Fitting a helical minibinder to a metal-dependent transcriptional regulator

The site on this metal-dependent transcriptional regulator from Eubacteriales sets leucines, isoleucines and aromatic rings beside aspartates and arginines. A binder has to cover the greasy surface while leaving those charges either solvated or paired. All structures and binding effects here come from evaluating computed models, not from measurement.

The target sequence is: MKLHTSGEDYLEAILIQQNRNGCARSVDVAEFLGVSKASVCRAIRLLREGGFVDMDREKLLRLTKVGLEAARRIYERHCLLTEILIALGVDAETAEEDACRIEHDLSADSFGKIREFWQKRTGETESRSALGPEAAEEFGEPARTTA

The starting binder, 94 residues long, is: SRSRRNRRVLRRLRALRRRISRAIAAFSRLLSVLRSAIRSASASSDDDRAWVSVLKQLAKVVEKRIKKLNKKKARVERMMLERARELARERARR

Here is the predicted structure of the unmutated complex.
């Protein structure tokens, strides 16, 4: 199933909430994205139907394997682009906003080349640390993050 | 009524135009940062060639997005003009 750009934003938000709070609630996703609770409910229903998100008995949101893969891809873009913009002298808050604006616009090939360059330059000893202990522990798949 | 519908549509179009204009401004500021960084890096050694290439790729993405947003803004403005003309015609008939 082809994932729409707004769907990726919701998956990323769920991942971020899990990393920050240990859980992801619809109300926190709504606040994080600046959207209505009704919009979140609609988006979550579609993402559940698409196989990207599950909801447990306490109404906490969980990413499926496919959902986690999609969330990690866009979150990686977000983090890398934010780092680049900060290195260019953009303040951290603005850098995050601008990264959100452009992270979907790069082709996979272009992003891959930018990632290789940036990781070589800055992260040979720090690869995957943005998704390291916090993200790995929350998702139950820690072996994916190797240095 | 038709007039009420047209005023409602105009209000929504105006809100959309504002959102598009804010996005264009944000992308334009980002493009300025990228272009300044390209100029600075291009004046230095060969070690920065890969960095300049990365910056140019990002600038191209931002330029393309601004172009698309400008086209969308022009379409919204044409729709607003047509609705305003219809409201003016309705008022003149009274």
């Amino acid at each position: 199933m082809k994932l729409h750009t707004s769907g990726e934003d919701y998956l990323e938000a769920i991942l971020i909430q899990q990393n920050r709070n240990g859980c992801a609630r619809s109300v926190d996703v709504a606040e994080f994205l600046g959207v209505s609770k009704a919009s979140v409910c609609r988006a979550i229903r579609l993402l559940r139907e698409g196989g990207f998100v599950d909801m447990d008995r306490e109404k906490l949101l969980r990413l499926t394997k496919v959902g986690l893969e999609a969330a990690r891809r866009i979150y990686e873009r977000h983090c890398l682009l934010t780092e680049i913009l900060i290195a260019l002298g953009v303040d951290a808050e603005t850098a995050e906003e601008d990264a959100c604006r452009i992270e979907h616009d790069l082709s996979a090939d272009s992003f891959g080349k930018i990632r290789e360059f940036w990781q070589k330059r800055t992260g040979e000893t720090e690869s995957r640390s943005a998704l390291g202990p916090e993200a790995a522990e929350e998702f139950g798949e820690p072996a994916r993050t190797t240095a | 009524s038709r007039s009420r519908r047209n005023r409602r549509v105009l209000r929504r179009l105006r809100a959309l135009r504002r959102r598009i204009s804010r996005a264009i401004a944000a992308f334009s500021r980002l493009l300025s940062v990228l272009r300044s960084a390209i100029r600075s890096a291009s004046a230095s050694s060969d070690d920065d060639r890969a960095w300049v290439s990365v910056l140019k790729q990002l600038a191209k993405v931002v330029e393309k997005r601004i172009k698309k947003l400008n086209k969308k803004k022009a379409r919204v403005e044409r729709m607003m003009l047509e609705r305003a003309r219809e409201l003016a015609r309705e008022r003149a008939r009274r």

Binder helix 1 lies against target D98, R101 and I102, while helix 2 runs from the target's F117 and W118 toward its D105. Each mutant is made from the parent, the best binder so far, and compared with it.

W51→F with V61→A is predicted to destabilize the complex severely. In the parent, W51 nestles among target I84, L88, F117, W118 and R121, and V61 meets target D105 and L106. The mutant has no reliable placement, perhaps because both smaller side chains bury less surface.

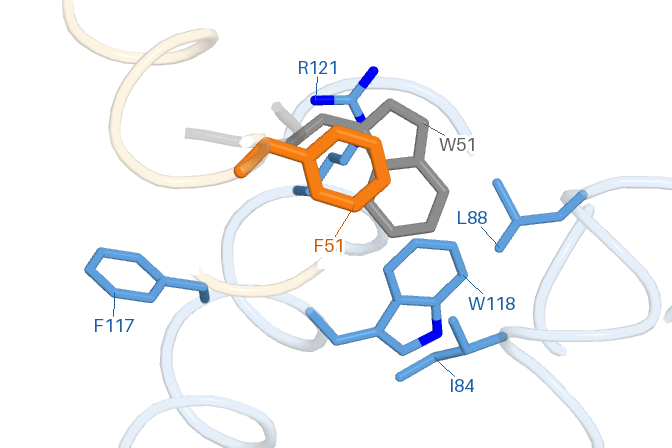
Binder W51→F, old side chain gray and new orange, with target I84, L88, F117, W118 and R121 in blue. Each close-up shows one of several predicted models, with close polar atoms joined by dashes; some don't hold up in repeat predictions, and the text doesn't count them.

R12→D with L87→I leaves predicted affinity about the same, and the parent stays. Neither position holds a lasting target contact before or after, although binder W51 loses touch with target R121.

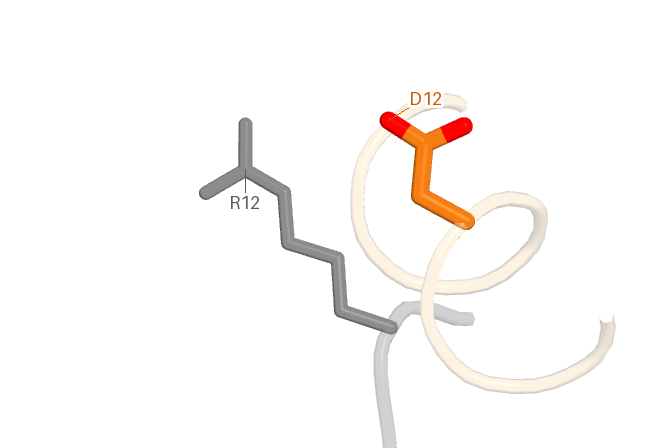
Binder R12→D, with no target residue near enough to draw.

L30→Y with V61→H scores far below the parent. L30 normally rests on target D98 and I102, and V61 on target D105 and L106. Rings may fit poorly in these aliphatic positions, but the mutant's docking is too uncertain to show how.

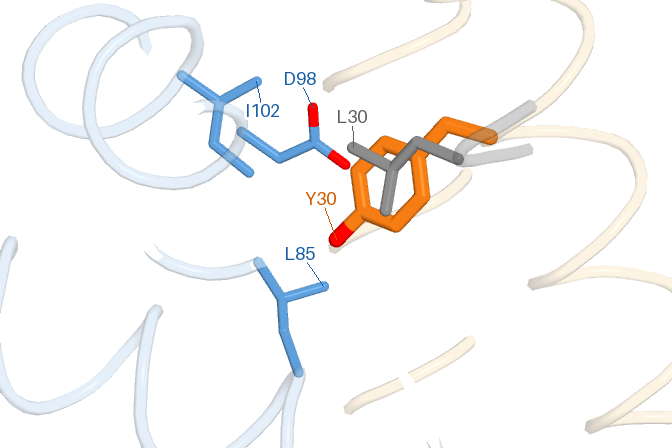
Binder L30→Y beside target L85, D98 and I102.

With V33→A and W51→Y, the modelled interface deteriorates sharply, leaving no well-defined binding mode. V33 only grazes target L88 and V90, so losing the broad indole beside target F117 and W118 is a plausible cause, though the two mutations cannot be separated.

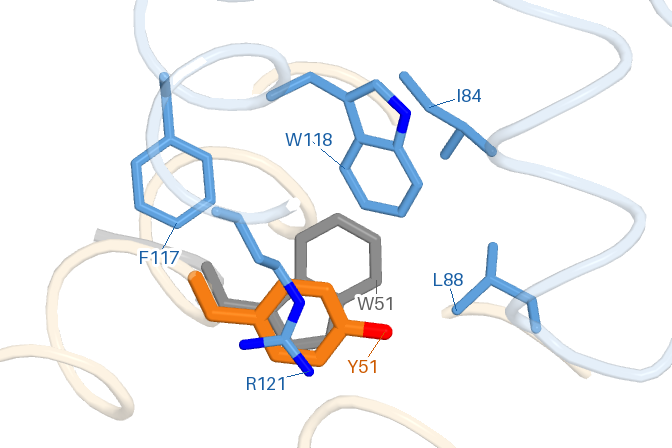
Binder W51→Y among target I84, L88, F117, W118 and R121.

A26→S with V54→M gives much lower predicted affinity and no dependable arrangement. A26 lies against target R101, and V54 against target I114 and F117. Serine adds polarity at one contact, and methionine may be too long for the other.

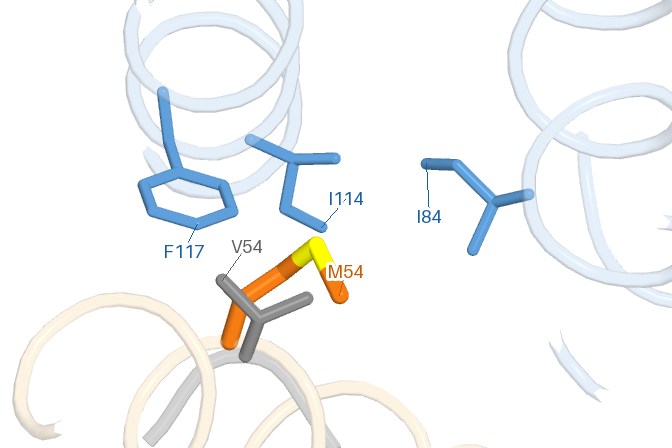
Binder V54→M near target I84, I114 and F117.

A26→G with R65→H scores below the parent. Without its methyl group, position 26 only brushes target R101. Histidine touches and hydrogen-bonds to target D105 but, being shorter and mostly neutral, is probably a poor substitute for arginine's salt bridge there.

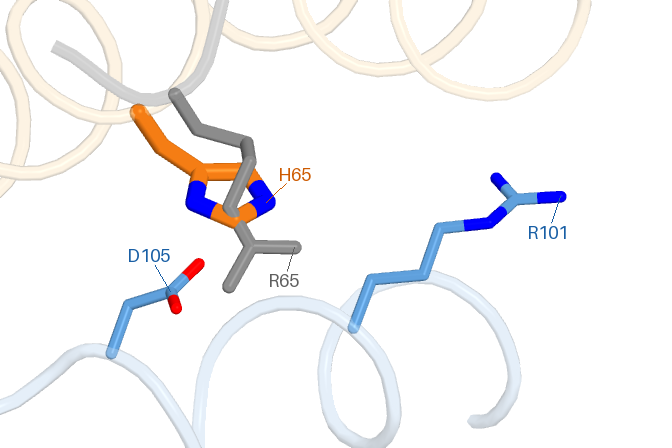
Binder R65→H with target R101 and D105.

Pairing L34→Y with R65→H is predicted to destabilize the complex greatly, and the binder cannot be placed with confidence. Besides removing the arginine that pairs with target D105, this puts a bulky phenol where leucine just reaches target L88, possibly crowding it.

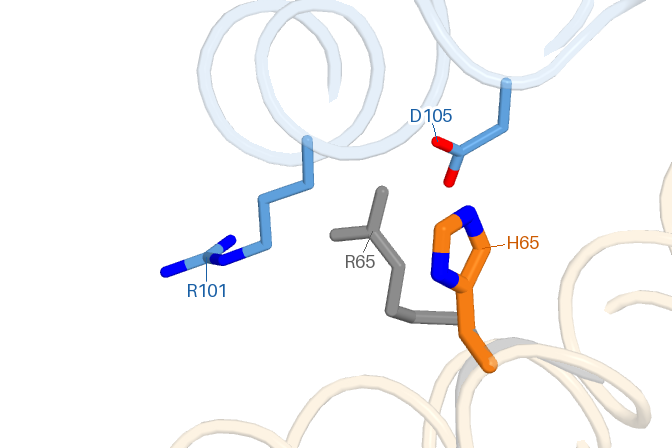
Binder R65→H overlaid on the parent's pose, by target R101 and D105.

Predicted affinity for L55→W with Q57→F is far lower. The parent's L55 leans on target L88, while Q57 skims target S110 and I114. No convincing complex emerges, suggesting that the added hydrophobic bulk has the wrong shape.

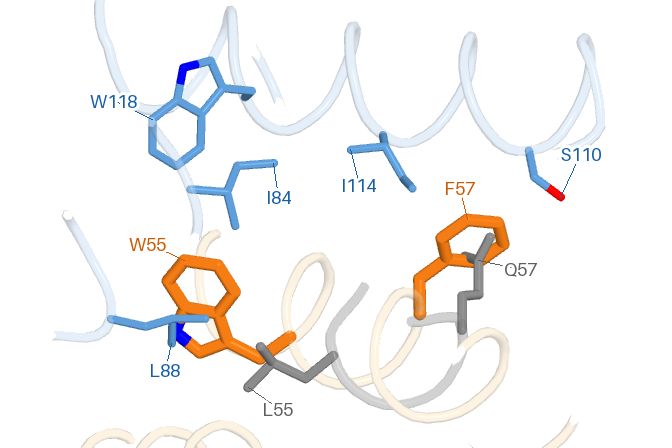
Binder L55→W and Q57→F with target I84, L88, S110, I114 and W118.

A26→L with L30→Q makes the modelled interface deteriorate badly, and its new contacts cannot be assigned. The pair enlarges the side chain against target R101 and offers target I102 an amide in place of leucine. Either could unseat helix 1.

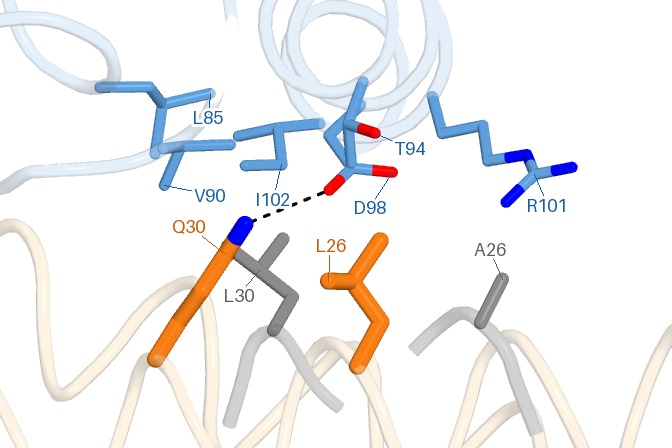
Binder A26→L and L30→Q near target L85, D98, R101 and I102.

A37→Y with L55→F scores far below the parent, without a settled orientation. Both original residues face target L88, A37 only glancingly, so two aromatic rings may be competing for limited room.

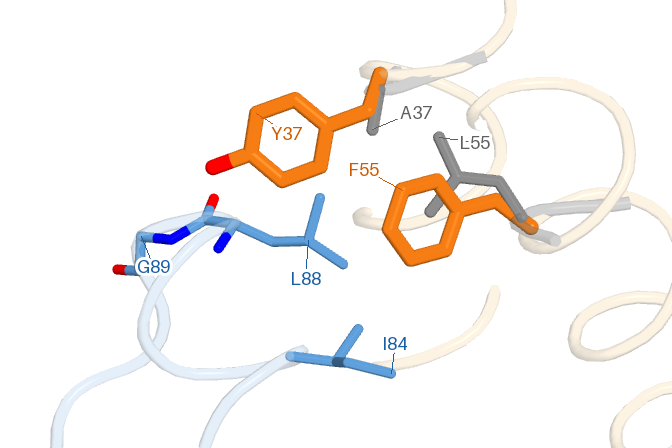
Binder A37→Y and L55→F overlaid on the parent's pose, by target I84, L88 and G89.

For L58→F with V61→K, predicted affinity is much lower. Both parent residues cover target L106. Lysine could in principle pair with target D105, but no trustworthy geometry results, perhaps because a rigid ring and a long charged chain disrupt the packing.

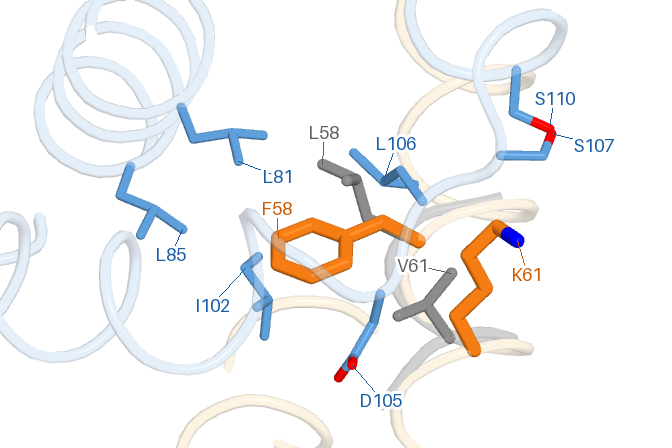
Binder L58→F and V61→K overlaid on the parent's pose, near target L81, I102, D105 and L106.

F27→I with L58→I is predicted to stabilize the complex, and this mutant becomes the parent. Position 27 keeps target R101 but releases I102. Position 58 shifts from target L106 to L81 and I84, and binder V62 now reaches target I102. Isoleucine branches closer to the backbone than leucine, which may suit this hydrophobic patch, although either mutation could supply the gain.

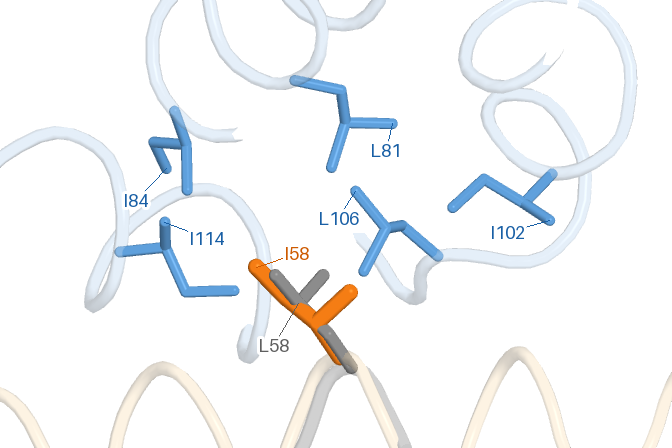
Binder L58→I among target L81, I84, I102, L106 and I114.

A50→P with K72→P scores below the new parent. Position 50 still meets target F117, and position 72 still has no persistent partner, so the contacts do not explain the loss. Proline lacks a backbone amide hydrogen and may weaken helix 2.

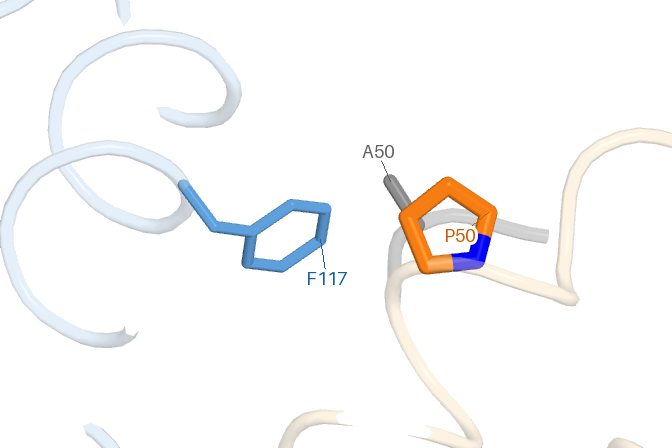
Binder A50→P beside target F117.

With A23→D and V61→T, the modelled interface improves, and both mutations are carried forward. Where alanine hardly reaches target R101, aspartate lies against it and forms a salt bridge. Threonine keeps valine's branched shape and its contacts with target D105 and L106. Binder I27 also picks up target I102, and binder R65 settles against D105. The new charge pair is an attractive explanation, but it is not tested alone.

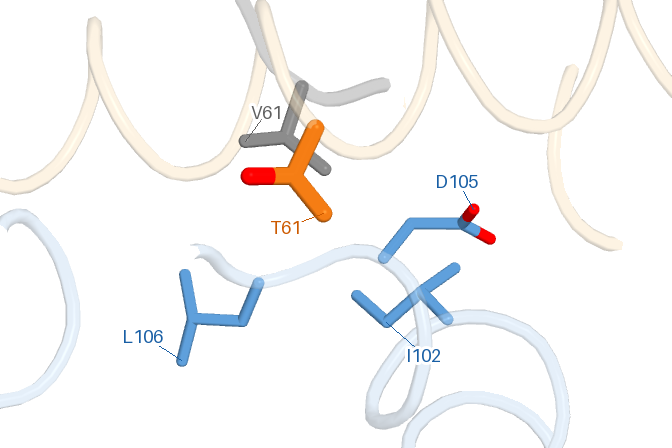
Binder V61→T with target I102, D105 and L106.

W51→F with V62→T lowers predicted affinity. Phenylalanine retains target L88 and F117 but gives up I84, W118 and R121, which suggests that it takes the larger indole to span this patch. T62 stays on target I102, while binder I27 slips off it.

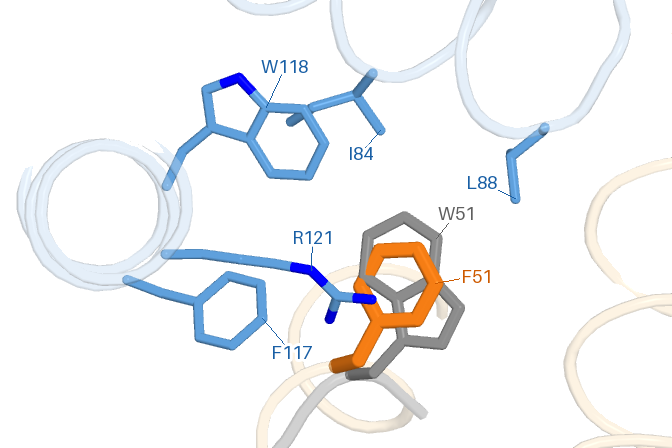
Binder W51→F against target I84, L88, F117, W118 and R121.

L30→N with R65→M is predicted to destabilize the complex strongly, leaving no credible docking. In this parent, L30 contacts target L85 and D98, while R65 pairs with target D105 and hydrogen-bonds to the backbone of R101. Asparagine offers less nonpolar surface, and methionine can replace neither polar interaction, so both may contribute.

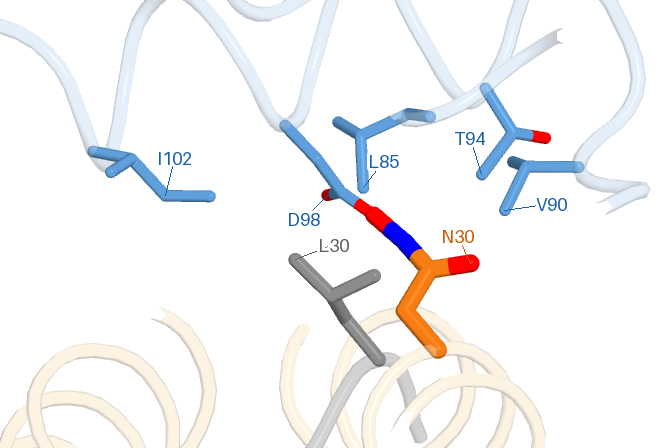
Binder L30→N near target L85, D98 and I102.

L30→V with I58→M scores far below the parent. Valine keeps target D98 but loses L85, and methionine keeps target I84 but trades L81 for I114. Helix 1 seems to shift: D23 loses its salt bridge to target R101, and I27 leaves target I102. Binder V33 gains target L88 and binder R29 pairs with target D98, but R29 also approaches the like charge of R101.

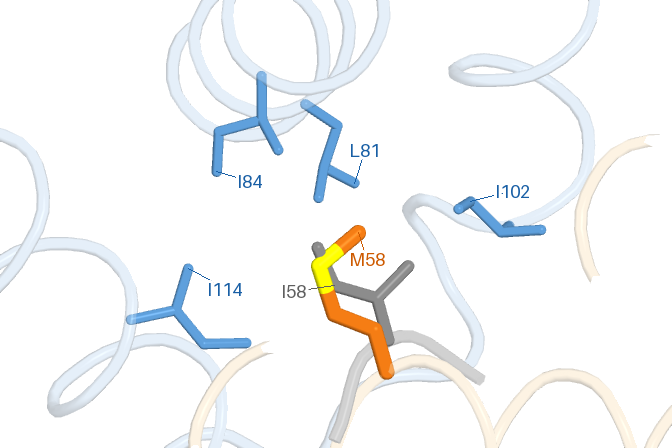
Binder I58→M among target L81, I84, I102 and I114.

The best design overall carries A23→D, F27→I, L58→I and V61→T. It scores far above the start and has a confidently modelled interface.

Its sequence is: SRSRRNRRVLRRLRALRRRISRDIAAISRLLSVLRSAIRSASASSDDDRAWVSVLKQIAKTVEKRIKKLNKKKARVERMMLERARELARERARR

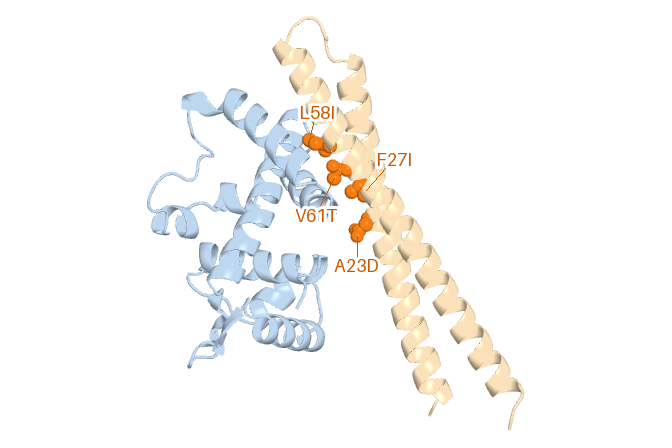
The final complex, target pale blue and binder pale orange, with side chains changed from the start as orange spheres.

The predictions favor a closely fitted hydrophobic core, though paired mutations make each single-position preference an inference. That core has tryptophan at binder position 51, spanning target I84, L88, F117, W118 and R121, leucine at 30 against target L85 and D98, and isoleucine at 58 on target L81 and I84. Binder A26, I27, A50, V54, L55 and V62 surround it with aliphatic side chains, and a compact, branched threonine at 61 sits where target L106 meets D105.

At the rim, the models favor complementary charge, with aspartate at 23 facing target R101 and arginine at 65 facing target D105. The final model also pairs binder D47 with target R121 and binder K68 with target D105, and hydrogen-bonds binder Q57 to target S110. The predictions argue against adding aromatic bulk around the core, shrinking W51, replacing L30 with a shorter or polar residue, removing the charge at 65, or putting prolines into helix 2.